Interviewer: The target is a DUF2623 family protein from Vibrio, possibly one domain of it, and the binder is a nanobody. Here are the sequences, each numbered sequentially.
Target: MDDAQFELGKKDGYSAGTLVSGLAMSEKPQSYAVGYIAGYASYVASMEHGIKRAAYESGKLAFRYRVPRDIIKAIVLDDILKTTDNATYEWFENGVEAELEDFDKD
Starting design: QVQLQESGGGLVQPGGSLRLSCAASGLISSINIMSWYRQAPGKERELVATTTSIRTSTQYADSVKGRFTISRDNAKNTVSLQMNSLKPEDTAVYYCNLDAKIGYSFPEYWGQGTQVTVSS
Where does the nanobody sit?

Designer: On a mostly helical surface. The target offers K52, R53 and Y56 on one stretch, and N86, E90, W91, N94, E97 and E101 on another. It is a mixed site: basic at K52 and R53, acidic along the second stretch, with aromatic W91 between. The binder's CDR3 covers K52, R53, Y56 and W91, while CDR1 and CDR2 lie along the acidic stretch. Structures and rankings alike are computed predictions of binding; nothing here is measured.

Interviewer: The first round changes two CDR3 residues, K101H and F106Y. What do the old ones do?

Designer: The binder's K101 rests against the target's Y56 and W91, and F106 spreads over K52, R53, Y56 and W91. The pair ranks far lower than the starting design, which remains the running best. The model gives no trustworthy pose, so the new contacts are unknown. Perhaps tyrosine's added hydroxyl suits F106's packed spot poorly, but the two substitutions can't be separated.

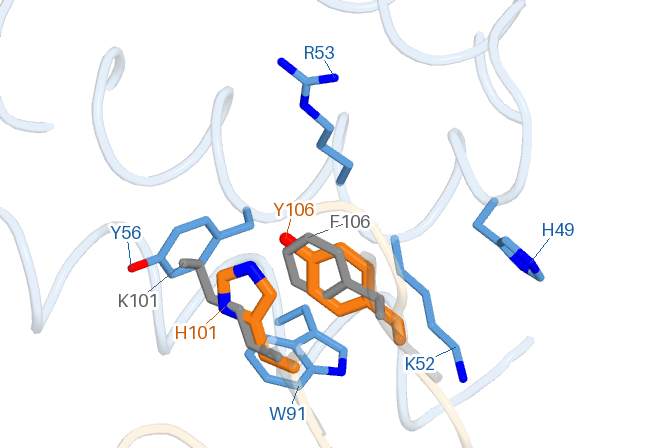
Binder substitutions K101H and F106Y near target residues K52, R53, Y56 and W91, with old side chains gray, new ones orange and the target blue. Only one of the repeated predictions is pictured each time, with dashes for its possible hydrogen bonds; a bond that most other predictions lack is treated as absent in the text.

Interviewer: Next, N32R in CDR1 with R55Q in CDR2?

Designer: N32 only grazes the target's W91 and N94, while R55 lies against E97. This double change ranks lower, so the starting design stays. Its placement is too uncertain to read contacts from. One plausible cost is the loss of R55's positive charge beside an acidic surface, though N32R may contribute.

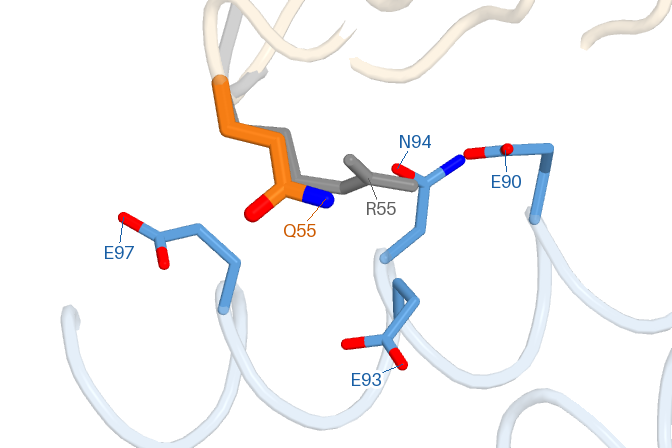
The binder substitution R55Q near target residues E90, E93, N94 and E97.

Interviewer: Then R55S, together with K101W?

Designer: Here R55 again starts against the target's E97, and K101 against Y56 and W91. The combination ranks lower, and the running best is unchanged. No dependable pose comes out. Serine, like glutamine, lacks arginine's charge, which may matter here, but K101W could equally be to blame.

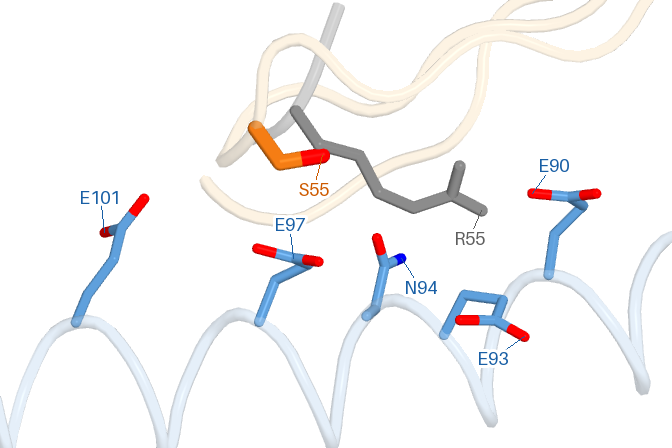
The binder substitution R55S near target residues E90, E93, N94, E97 and E101.

Interviewer: What about S105T with F106V, both in CDR3?

Designer: S105 hydrogen-bonds to the target's H49, and F106 covers K52, R53, Y56 and W91. With both replaced, the design ranks far lower and is dropped. The new interface can't be placed reliably. Valine is smaller than phenylalanine and not aromatic, so it probably fills less of that surface; the share owed to S105T is unknown.

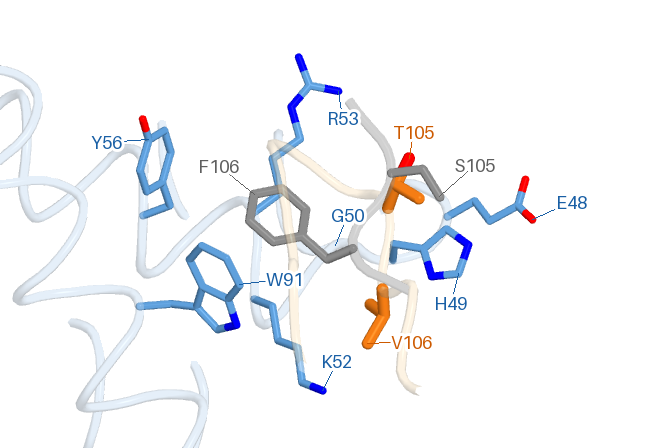
Binder substitutions S105T and F106V, laid onto the earlier design's pose, near target residues H49, K52, R53, Y56 and W91.

Interviewer: F106L keeps more bulk than valine. It comes with E108D.

Designer: F106 has the same broad contact as before, and E108 lightly touches the target's K52. This version also ranks far lower, leaving the starting design in place. Again the predicted pose isn't solid enough to interpret. Leucine is greasy but not aromatic, which may be the shortfall. E108D keeps the negative charge, yet its own effect isn't isolated.

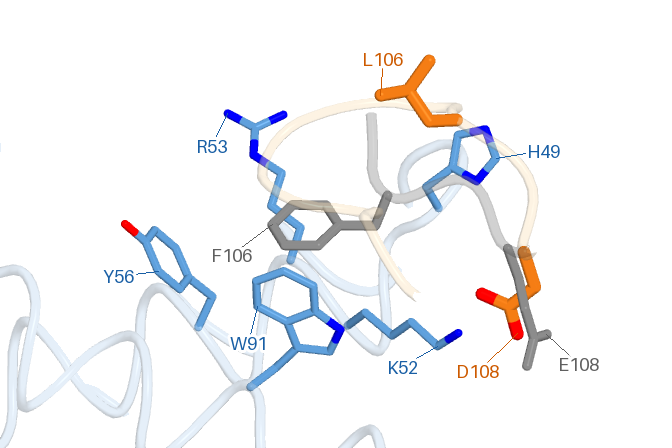
Binder substitutions F106L and E108D, laid onto the earlier design's pose, near target residues K52, R53, Y56 and W91.

Interviewer: Now a single substitution, D99L.

Designer: D99, in CDR3, forms a salt bridge with the target's K52 and also hydrogen-bonds to and packs against W91. Leucine ranks far lower, so aspartate stays. The variant's contacts can't be resolved. The likely reason is simple: leucine has no charge to offer K52.

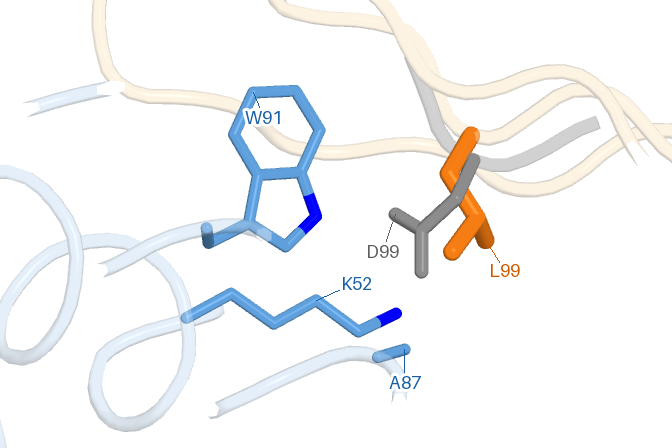
The binder substitution D99L near target residues K52, A87 and W91.

Interviewer: The next round brings in two tyrosines, N32Y and E108Y.

Designer: Both old residues are at the margins: N32 brushes the target's W91 and N94, and E108 brushes K52. The double substitution ranks lower and isn't kept. The model doesn't settle on a pose. E108Y removes a negative charge near a lysine, which may hurt, but N32Y is just as much a suspect.

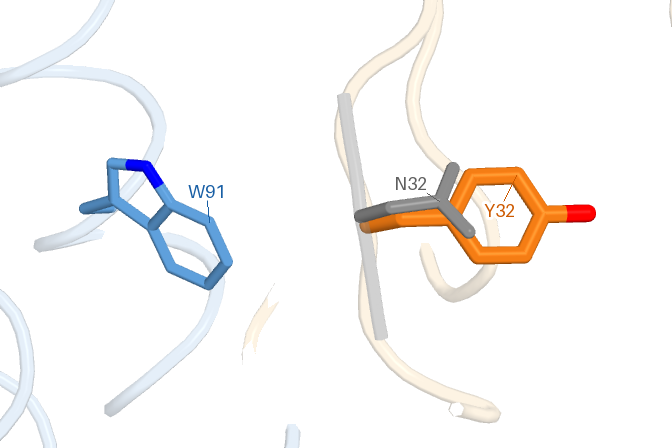
The binder substitution N32Y near target residue W91.

Interviewer: I54T, alone in CDR2?

Designer: I54 lies against the target's N94, E97, A98 and E101. Threonine ranks about level with it, and the running best keeps isoleucine. This time the contacts can be read: T54 holds only E97, R55 loses its packing on E97, and S57 gains a hydrogen bond to E90. That gain may offset the losses, so a greasy side chain doesn't look essential at 54.

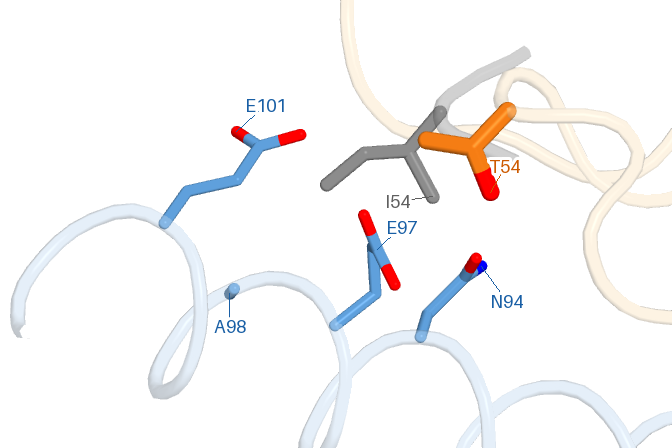
The binder substitution I54T near target residues N94, E97, A98 and E101.

Interviewer: T52I in CDR2, paired with F106A in CDR3?

Designer: T52 makes slight contact with the target's E90 and N94; F106 still covers K52, R53, Y56 and W91. The pair ranks far lower and is set aside, with no pose worth trusting. Alanine removes nearly all of phenylalanine's bulk, a probable cause, though T52I also puts a greasy side chain near polar residues.

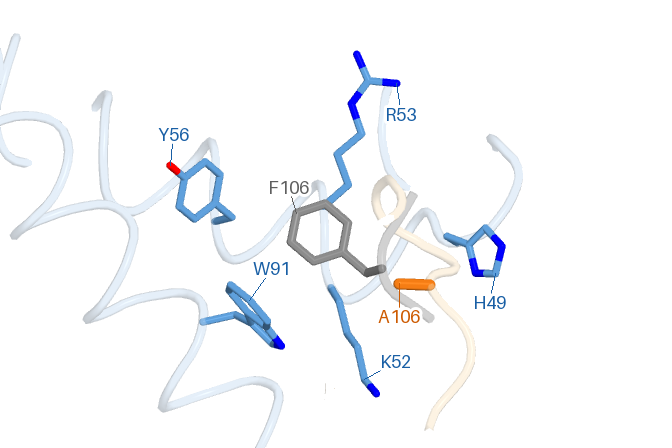
The binder substitution F106A, laid onto the earlier design's pose, near target residues K52, R53, Y56 and W91.

Interviewer: I33W puts a large aromatic in CDR1.

Designer: I33 packs against the target's E90 and W91. Tryptophan ranks far lower, so isoleucine remains. Where the new side chain goes is unclear. It is much larger than isoleucine, and the likeliest explanation is that this spot lacks room for it.

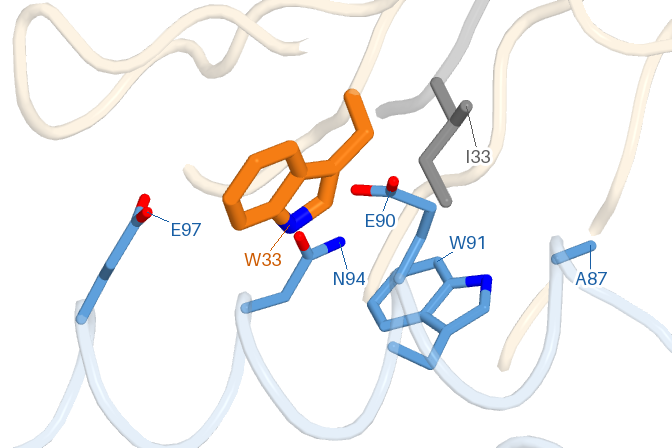
The binder substitution I33W near target residues A87, E90, W91 and N94.

Interviewer: Back to position 52, now with T52N alone.

Designer: T52 has only that slight contact with the target's E90 and N94. Asparagine ranks higher, so T52N is carried forward in the new running best. N52 hydrogen-bonds to both E90 and N94. Its polar amide probably suits these two polar neighbors better than threonine does.

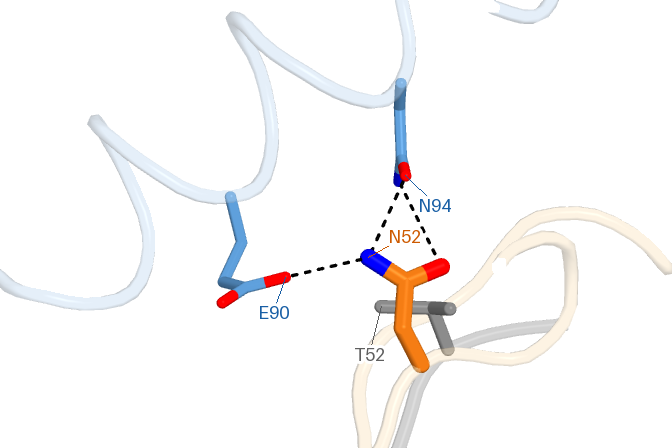
The binder substitution T52N near target residues E90 and N94.

Interviewer: With T52N in place, D99R reverses a charge.

Designer: D99 still pairs with the target's K52 and engages W91. Arginine ranks far lower, and the running best stands. The prediction yields no clear pose, but a positive side chain facing a lysine should repel it, which fits the result.

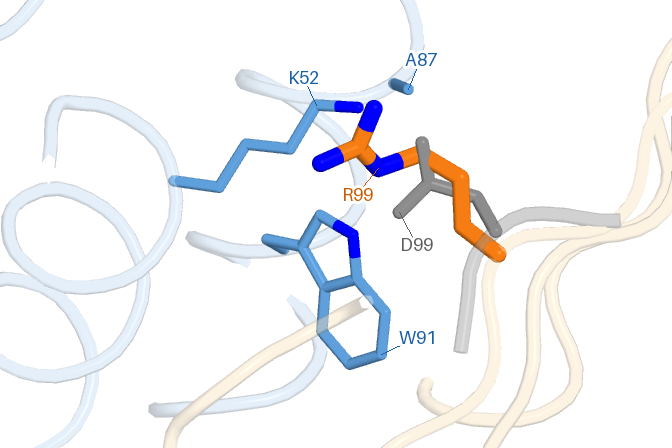
The binder substitution D99R, laid onto the earlier design's pose, near target residues K52, A87 and W91.

Interviewer: D99S with K101M is milder on paper.

Designer: D99 has the K52 salt bridge and W91 contacts just described, and K101 sits on the target's Y56 and W91. The two changes together rank far lower and aren't adopted. New contacts can't be assigned. Both substitutions remove a charge; losing the one opposite K52 is a reasonable suspect, but K101M may share the blame.

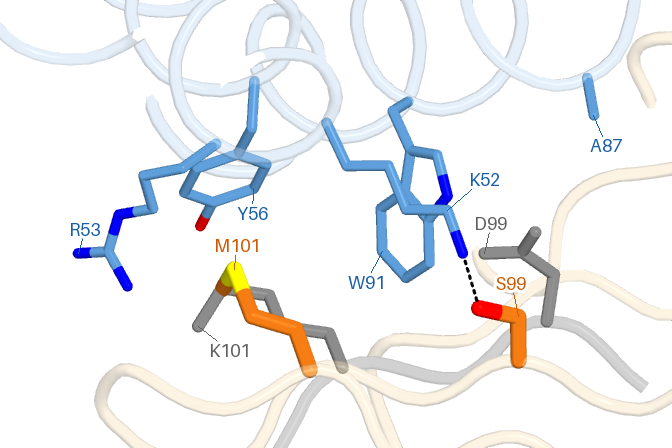
Binder substitutions D99S and K101M near target residues K52, R53, Y56, A87 and W91.

Interviewer: Then A100I, alongside another try at E108D?

Designer: In the running best, A100 only skims the target's W91, while E108 now forms a salt bridge with K52. The pair ranks higher, and both substitutions are carried forward with T52N. The listed contacts hardly change: I100 still skims W91, and D108 keeps the salt bridge. They don't explain the gain, nor show which substitution brings it.

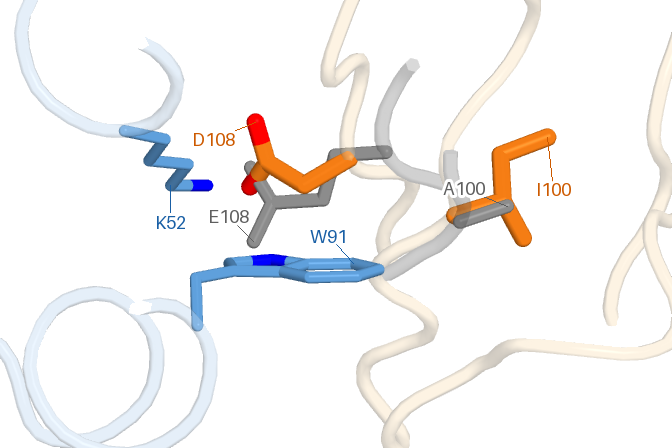
Binder substitutions A100I and E108D near target residues K52 and W91.

Interviewer: R55Q returns, this time with D99N.

Designer: R55 now forms a salt bridge with the target's E90 and packs against E93. D99 pairs with K52 and touches A87 and W91. The double change ranks lower and is left out. Q55 has no steady contact with the target. N99 still hydrogen-bonds to K52 and W91, but without a charge. Both sites lose a salt bridge, a likely cost that can't be divided between them.

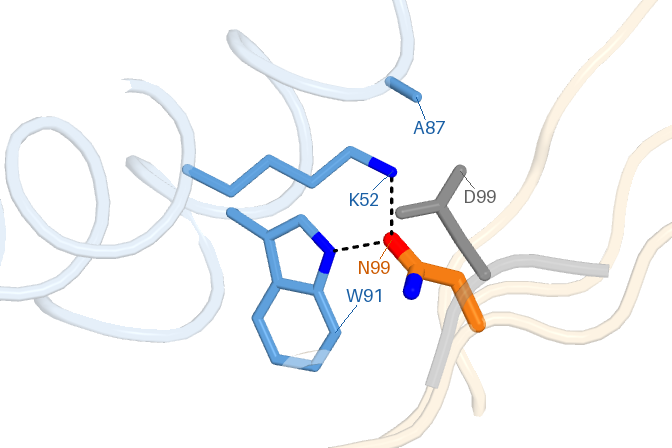
The binder substitution D99N near target residues K52, A87 and W91.

Interviewer: I54N and Y104D both swap a larger side chain for a polar one.

Designer: I54 rests on the target's N94 and E97, and Y104 on R53. Together the new residues rank higher, so both join the running best. N54 hydrogen-bonds to N94, and D104 adds a salt bridge to its packing on R53. Matching polar and charged neighbors probably helps, though the round doesn't say which substitution matters more.

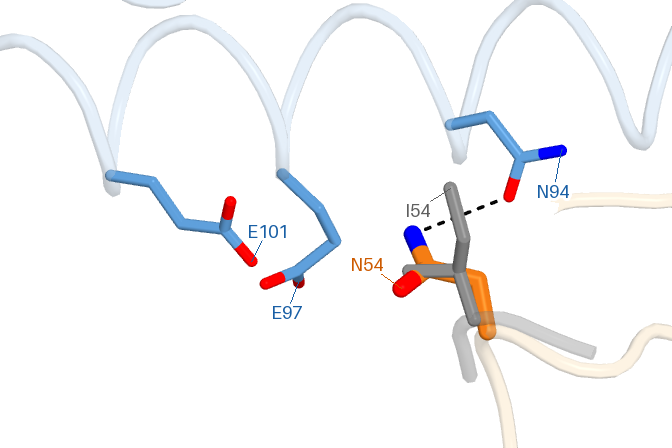
The binder substitution I54N near target residues N94, E97 and E101.

Interviewer: D99S again, now with S105I?

Designer: D99 keeps its salt bridge with the target's K52 and its packing on A87 and W91; S105 no longer has a steady target contact. The pair ranks lower, so neither is kept. S99 hydrogen-bonds to K52 and W91 but loses A87, and I105 finds no steady partner. The missing charge at 99 is the likelier cause, without being proven.

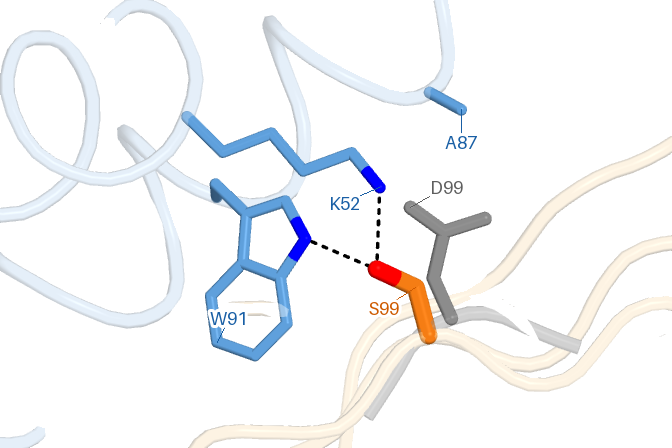
The binder substitution D99S near target residues K52, A87 and W91.

Interviewer: And I100Q, alone?

Designer: I100 just skims the target's W91. Glutamine ranks far lower, and I100 stays. Q100 skims W91 too, so the direct contact doesn't explain the drop. Elsewhere, N52 loses its hydrogen bonds to E90 and N94, and I33 loses A87, despite a few new contacts from CDR1 and S57. Perhaps a polar side chain at 100 unsettles the wider interface.

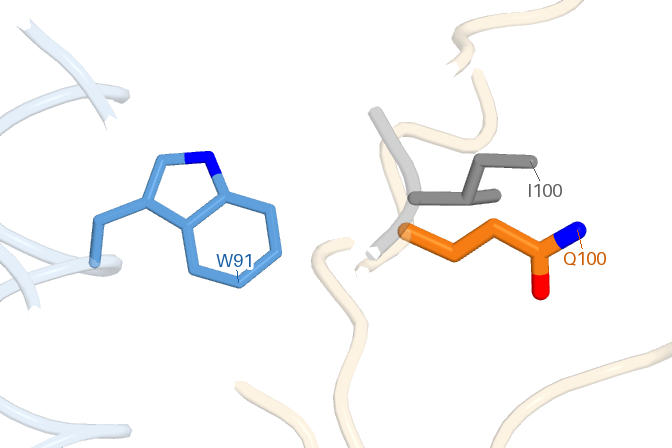
The binder substitution I100Q near target residue W91.

Interviewer: So which design is best overall?

Designer: The one carrying T52N, I54N, A100I, Y104D and E108D. It ranks far higher than the starting design, and its predicted interface is moderately confident.
Final design: QVQLQESGGGLVQPGGSLRLSCAASGLISSINIMSWYRQAPGKERELVATTNSNRTSTQYADSVKGRFTISRDNAKNTVSLQMNSLKPEDTAVYYCNLDIKIGDSFPDYWGQGTQVTVSS

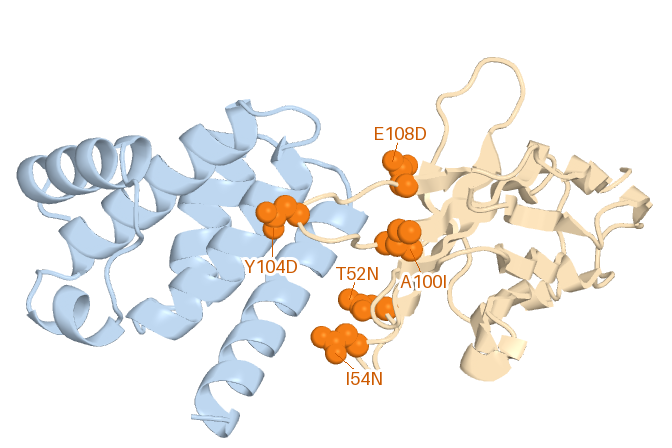
The whole final complex, with the target pale blue, the binder pale orange and the side chains that differ from the start as orange spheres.

Interviewer: What does this target want from a binder?

Designer: The predictions favor matching each part of the mixed site. Opposite the target's K52, position 99 needs a negative charge: leucine, arginine, serine and asparagine all rank lower there, the last two only in pairs. Aspartate at 108 also reaches K52, and at 104 it reaches R53, though both arrive in company.

Position 106 favors phenylalanine over K52, R53, Y56 and W91. Tyrosine, valine, leucine and alanine all rank far lower, always beside another substitution. Position 33 favors isoleucine and disfavors bulky tryptophan.

Along the acidic stretch, asparagine at 52 is the clearest gain, bonding to E90 and N94. Asparagine at 54 looks suitable, and arginine at 55 is worth keeping near E90 and E93, though its replacements are never tested alone. The same doubt covers K101, which sits on Y56 and W91. At 100, isoleucine clearly outranks glutamine, but its advantage over alanine isn't isolated.

What to avoid, then, is removing or reversing the charge facing K52, trimming the aromatic at 106, crowding position 33, or putting glutamine at 100.